# Nanobody mutations against dethiobiotin synthetase

The target was dethiobiotin synthetase from Eggerthellaceae.

Target sequence: MAAGGEASPAPFALLARAHIERLGVSKAEFCRRTLLSEKTYERIRYGRIADRPRPETVMQVCVGLGLPLPDAEELFNAAGYHLGGCVLHEAYRALLAQGGLTVYGCDAALRSLGLPPLARWAEEP

Starting nanobody, numbered sequentially along the chain: QVQLQESGGGLVQAGDSLRLSCAASGRTSSIFIMGWFRQAPGKEREFVAASSVETIRLDSVKGRFTISRNNAKNTVYLQMNSLKPEDTAVYYCVALLVVYDPATGRNTVTKYWGQGTQVTVSS

Here is the predicted structure of the unmutated complex.
Amino acid sequence: MAAGGEASPAPFALLARAHIERLGVSKAEFCRRTLLSEKTYERIRYGRIADRPRPETVMQVCVGLGLPLPDAEELFNAAGYHLGGCVLHEAYRALLAQGGLTVYGCDAALRSLGLPPLARWAEEP
Amino acid sequence: QVQLQESGGGLVQAGDSLRLSCAASGRTSSIFIMGWFRQAPGKEREFVAASSVETIRLDSVKGRFTISRNNAKNTVYLQMNSLKPEDTAVYYCVALLVVYDPATGRNTVTKYWGQGTQVTVSS
Repeated sequence: MAAGGEASPAPFALLARAHIERLGVSKAEFCRRTLLSEKTYERIRYGRIADRPRPETVMQVCVGLGLPLPDAEELFNAAGYHLGGCVLHEAYRALLAQGGLTVYGCDAALRSLGLPPLARWAEEP
Repeated sequence: QVQLQESGGGLVQAGDSLRLSCAASGRTSSIFIMGWFRQAPGKEREFVAASSVETIRLDSVKGRFTISRNNAKNTVYLQMNSLKPEDTAVYYCVALLVVYDPATGRNTVTKYWGQGTQVTVSS
């Protein structure tokens, strides 16, 4: 399946799904790389998200799929966010521009800058 | 592996400007973010500003401090305008590096700190 669904009403989900299919990433690999739940994968894959995903979720998708900065910017915009709209989102942009980082690596960088981490797993002491 | 040398601190009066510099040397090719933290007496070290290699800027001191970077010299600058006594602190340069960890087979992020430069703003 080469492209996202032509009838889906959720622009973020359409673009994310297109990248998942283009890259040939399985559900298991997606969840391993993004550190997102299978339930989150299902919501993205089927394009029926009524709520806008959190910026952290979008960031985890971008990093886990290894998207280059232009593709990541498009995905954030489709979710209703602007990379560079605040200090945190400018940090996301810098991490995405670097490339080659894992979600864990991005989380470590954010913590090193005193910025909010990406996910709850990092909330443990 | 990476050494950071700050300069440009000193004693100034409220309302003055200062420009801090931080030059990186050693294995600098893995540096992807350079920036500044500051630590006032009795307080925790706090984030001030950072810049990526792609010249993307991050700052937390609204409107008064501007970070810039000279990638050819591996040097980051902090332009500090309209200084106030509450800006008095030791200012530390930081560099974030991508480092391959052979024990885990994964890339990690490691940070290096400079020795700090004192900025004192008198009223």

All structures and changes in binding were computed, and none has been checked by experiment.

## S52K/L96S/V109L/K111T

Predicted affinity decreased with S52K/L96S/V109L/K111T relative to the starting design, which remained the template. Binder L96 in CDR3 had rested against target A109, S112 and L113, so a small, polar serine may have cost hydrophobic contact. The variant could not be placed reliably on the target, leaving its contacts unknown.

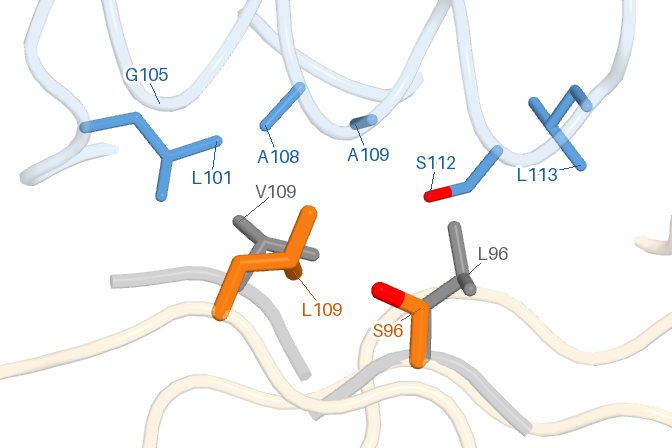
V109L and L96S laid onto the earlier pose near target A109, S112 and L113, with old side chains gray, new ones orange and target residues blue. Throughout, dashed lines are the polar contacts of just the one model drawn; a bond that most other predictions lack is treated as absent in the text.

## A50V/K111I

A50V/K111I lowered predicted affinity. In the template, A50 only grazed target L113, and K111 grazed target S112. With no dependable model of the new complex, these marginal contacts did not explain the loss.

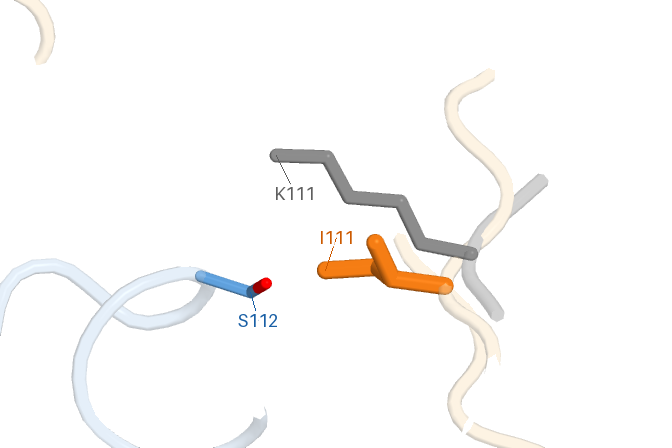
K111I beside target S112.

## F32S/L58Y/R106V/K111T

With F32S/L58Y/R106V/K111T, predicted affinity decreased. Binder F32 in CDR1 had lain against target L95, Q98 and L101, and binder L58 against target E90 and A91. Removing an aromatic ring from beside the target leucines was one plausible cause, although the new binding geometry was uncertain.

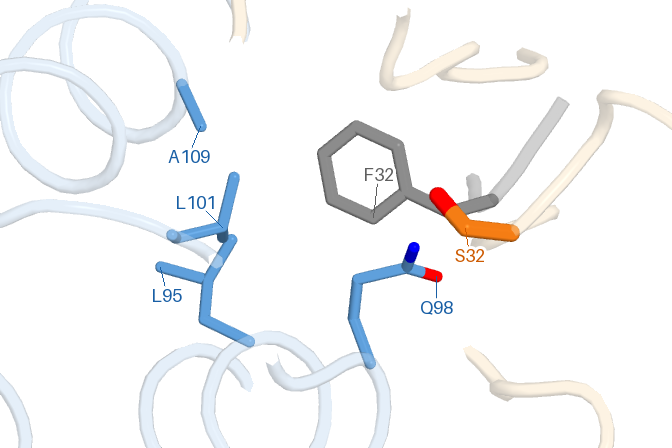
F32S with target L95, Q98, L101 and A109.

## F32D/I56N

The F32D/I56N variant had lower predicted affinity. Both mutations made hydrophobic contact residues polar, including binder I56, which had met target R93 and A94. No reliable pose emerged, but burying aspartate beside the target leucines would probably be costly.

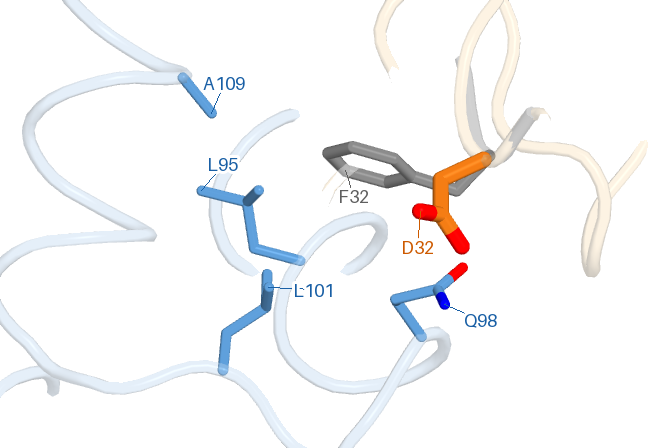
F32D laid onto the earlier pose near target L95, Q98 and L101.

## F32L/I33L/I56V/V109L

F32L/I33L/I56V/V109L decreased predicted affinity. Binder I33 had contacted target L113, and binder V109 target A109, while the new contacts were unresolved. Every replacement was hydrophobic, which suggested that shape also mattered somewhere in this set.

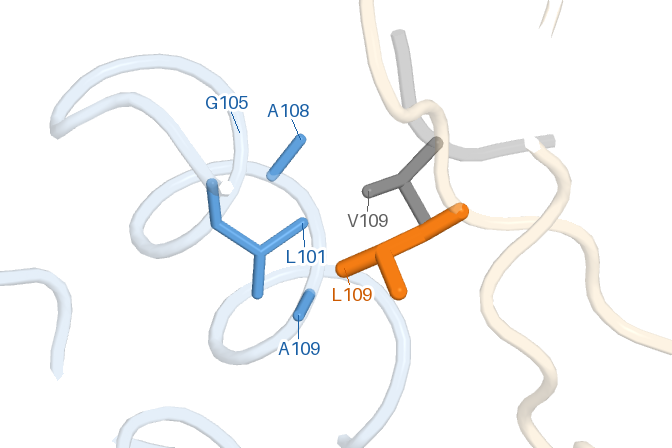
V109L with target L101, G105, A108 and A109.

## E54G/I56V

Predicted affinity held about steady with E54G/I56V, and the template was kept. Glycine gave up the contact between binder E54 and target A97, while binder residue 56 moved from target R93 and A94 to E90. Neither original side chain appeared essential in this background.

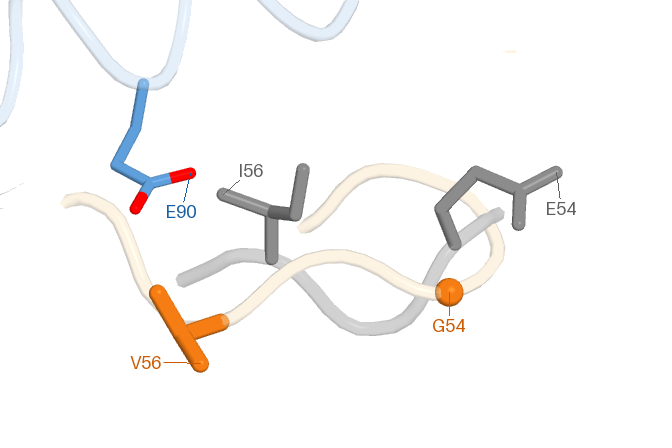
I56V and E54G near target E90, with the old binder laid onto the new pose.

## S52T/R57D/D59V/L96I

S52T/R57D/D59V/L96I left predicted affinity essentially unchanged and was not carried forward. Binder R57 and D59 had only brushed target E90 and V87, respectively, and isoleucine kept position 96 hydrophobic. That could explain the tolerance, although the variant's placement was uncertain.

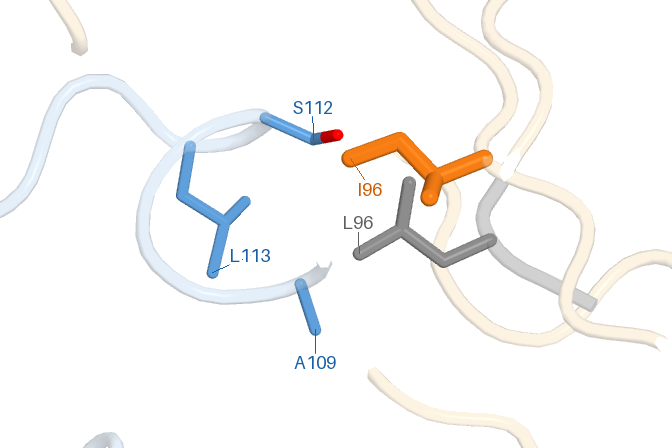
L96I with target A109, S112 and L113.

## L58F/D59E/L96N/V98G

For L58F/D59E/L96N/V98G, predicted affinity decreased. Glycine removed the binder side chain that had met target Q98 and L101, and asparagine made position 96 polar. Either could have weakened CDR3 packing, but there was no trustworthy pose to inspect.

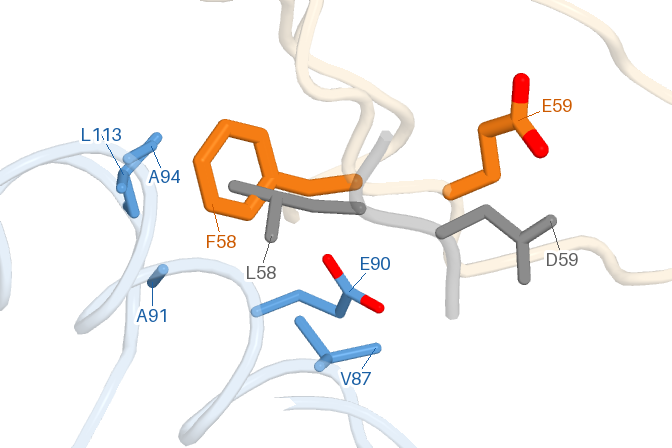
L58F and D59E near target V87, E90 and A91.

## R57Y/V98L

R57Y/V98L produced a large increase in predicted affinity and became the template. Where binder R57 had grazed target E90, Y57 made a backbone hydrogen bond to it. Binder L98 kept the contact with target L101, a good hydrophobic match, but no longer met target Q98.

CDR2 contacts also rearranged. Binder V53 reached target A97, and binder E54 gained a salt bridge to target R93 and contact with A94. Binder I56 left target R93, and binder L58 left target E90 and A91. The gain may have reflected this wider change in fit, and neither mutation was tested alone.

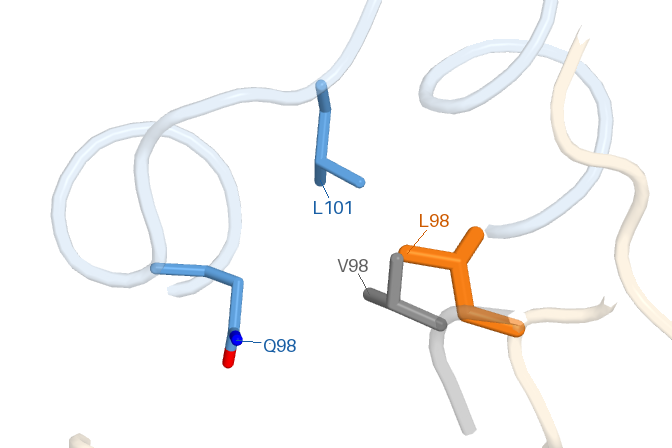
V98L with target Q98 and L101.

## V53F/I56L/D59Y/L96Q

Predicted affinity fell sharply with V53F/I56L/D59Y/L96Q. In the template, V53 sat against target A97 and Q98, I56 against target E90, A91 and A94, and D59 hydrogen-bonded to the backbone of target V87. The variant's pose was unresolved, but crowding in CDR2 or a polar residue 96 could have been responsible.

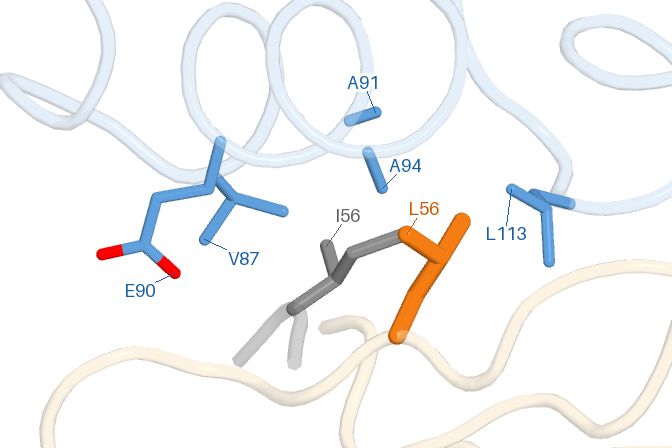
I56L near target E90, A91 and A94.

## V53A/L96E

V53A/L96E greatly decreased predicted affinity. Alanine shortened the binder side chain facing target A97 and Q98, while glutamate put a charge where leucine had met target S112 and L113. Lost hydrophobic packing was a likely cause, though the complex could not be modeled with confidence.

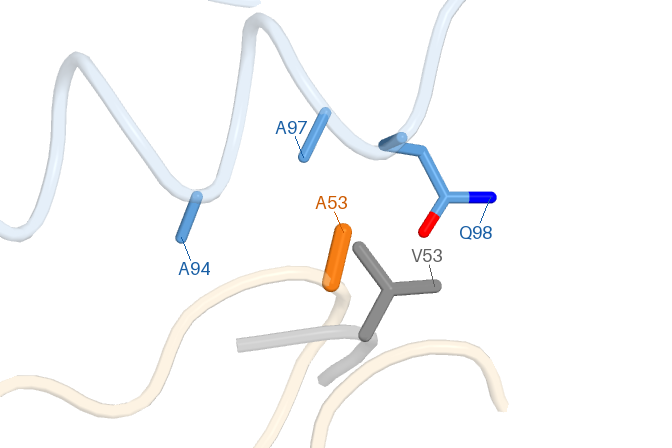
V53A laid onto the earlier pose near target A94, A97 and Q98.

## F32L/I33Y/L98M/V109M

F32L/I33Y/L98M/V109M brought a steep decrease in predicted affinity. In the template, F32 met target Q98 and A109, while I33, L98 and V109 met target L113, L101 and A108, respectively. The replacements may have fitted this largely nonpolar surface poorly, but their positions were uncertain.

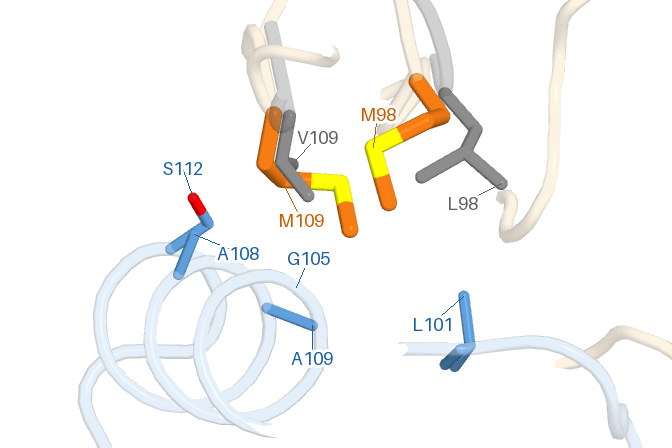
V109M and L98M laid onto the earlier pose near target L101, A108 and A109.

## S52D/Y57K/L58A/R106G

With S52D/Y57K/L58A/R106G, predicted affinity dropped substantially. Binder K57 retained the backbone hydrogen bond to target E90, so that bond did not require tyrosine. Binder residue 106 lost its packing against target Y104, V53 lost target A97, and E54 lost target A94 and A97. New contacts from binder F32, L96 and L98 to target L95, A109 and Q98, respectively, apparently did not compensate.

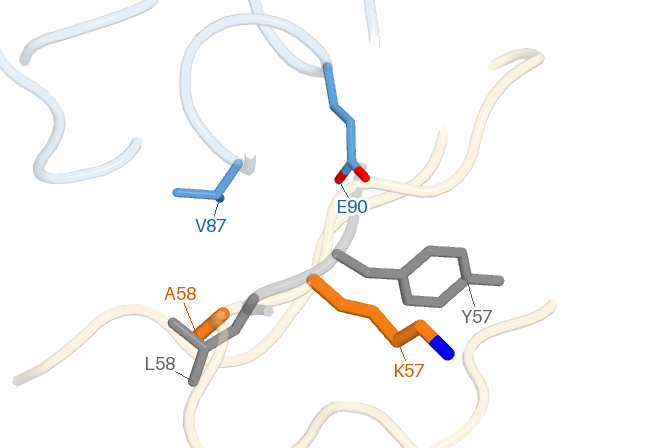
Y57K and L58A with target V87 and E90.

## E54L/L58A/L97G/Y100T

Predicted affinity increased with E54L/L58A/L97G/Y100T, which became the template. Binder residue 54 exchanged its salt bridge to target R93 for packing against it, and still met target A94 and A97. Leucine plausibly suited these alanines and the aliphatic stem of the arginine.

Binder residue 58 still only grazed target V87, and binder positions 97 and 100 had no stable contact before or after. Elsewhere, binder F32 and N107 gained contact with target L101, and L96 with target A109, while binder D59 lost its hydrogen bond to target V87. No single mutation could be credited.

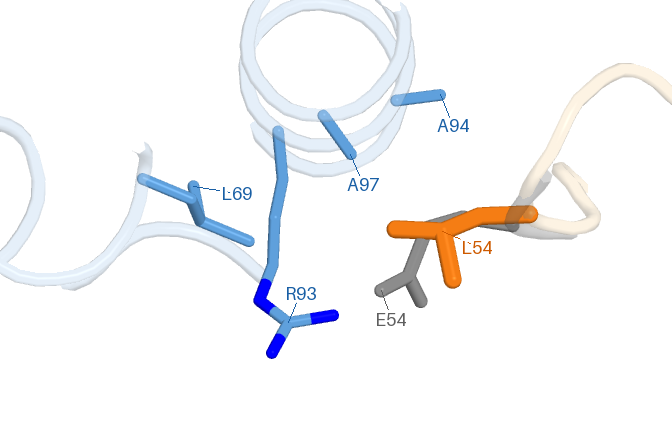
E54L with target L69, R93, A94 and A97.

## F32I/L54R

F32I/L54R decreased predicted affinity by a wide margin. Binder I32 kept target Q98 but lost L101. Binder R54 lost target A97 and brought a positive charge close to target R93, and binder V53 lost target Q98. Repulsion and reduced packing may both have contributed.

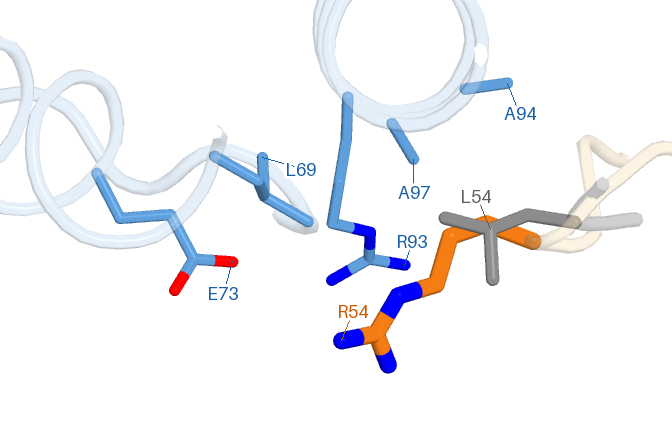
L54R near target R93, A94 and A97.

## V99Y/P102V

V99Y/P102V made little difference to predicted affinity, and the template stayed. Neither CDR3 position engaged the target consistently before or after mutation, which probably explained the tolerance.

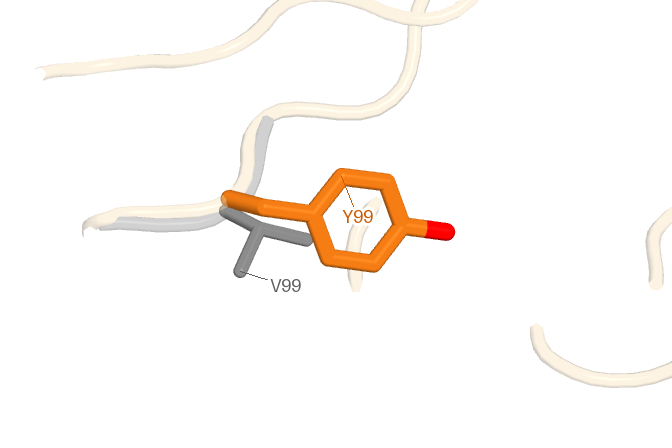
V99Y, with no target residue close enough to be drawn.

## Y57D/D59N

Y57D/D59N caused a large decrease in predicted affinity. Binder Y57 had lightly touched target V87 and E90, and D59 target V87, whereas neither replacement held a stable contact. Such faint contacts did not account for the size of the loss. Aspartate at 57 had been tolerated in place of arginine, so losing tyrosine may have mattered more than adding charge.

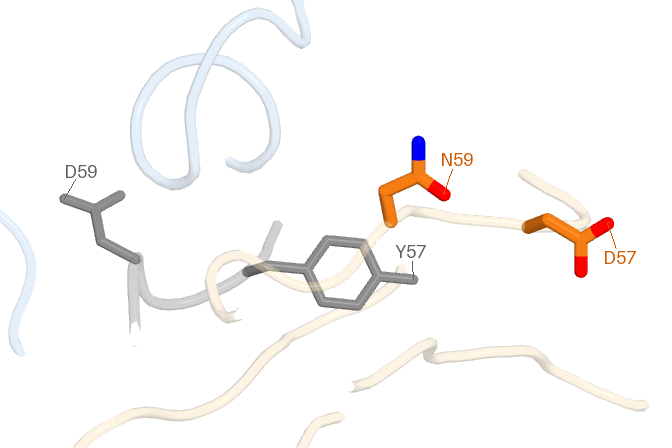
Y57D and D59N, with the old binder laid onto the new pose and no target residue close enough to be drawn.

## Final design

The best design carried E54L/R57Y/L58A/L97G/V98L/Y100T. Its predicted affinity was far above that of the start, and its interface was modeled with confidence.

Final sequence: QVQLQESGGGLVQAGDSLRLSCAASGRTSSIFIMGWFRQAPGKEREFVAASSVLTIYADSVKGRFTISRNNAKNTVYLQMNSLKPEDTAVYYCVALGLVTDPATGRNTVTKYWGQGTQVTVSS

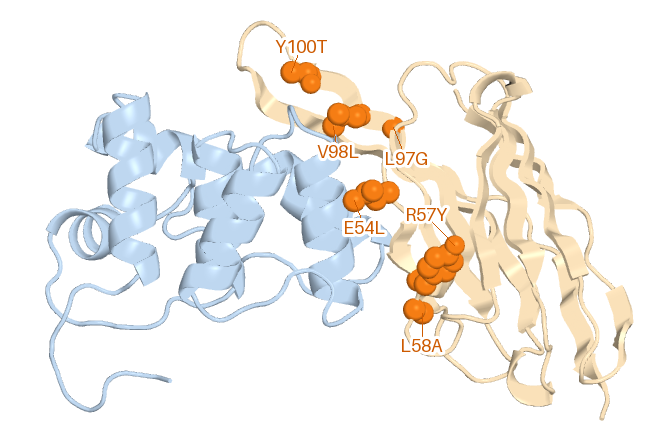
The whole final complex, with the target pale blue, the binder pale orange and side chains that differ from the start as orange spheres.

## What the predictions favored

The predictions favored hydrophobic side chains fitted to the target's helical surface. In CDR2, aliphatic V53, L54 and I56 covered the alanine-rich target stretch from E90 to Q98. Aromatic F32 and aliphatic L98 of the binder met target L101, while binder L96 and framework F37 and F47 gathered around target L113. Binder V109 lay against target A108. Tyrosine at binder position 57 also appeared favorable, despite its light final contacts.

Polar contacts completed the modeled interface. Binder K62 formed a salt bridge with target E90, binder N107 hydrogen-bonded to target T102, and binder K111 to the backbone of target S112. K62 and N107 were never varied.

Changes to avoid in the binder, judging by predicted affinity, included replacing F32, V53, Y57, V109 or K111, making position 96 polar or charged, and putting a positive charge at 54 beside target R93. Binder positions 97, 99, 100 and 102 made no stable contact and tolerated the changes tried. Because every variant combined mutations, these preferences for individual positions remained inferences.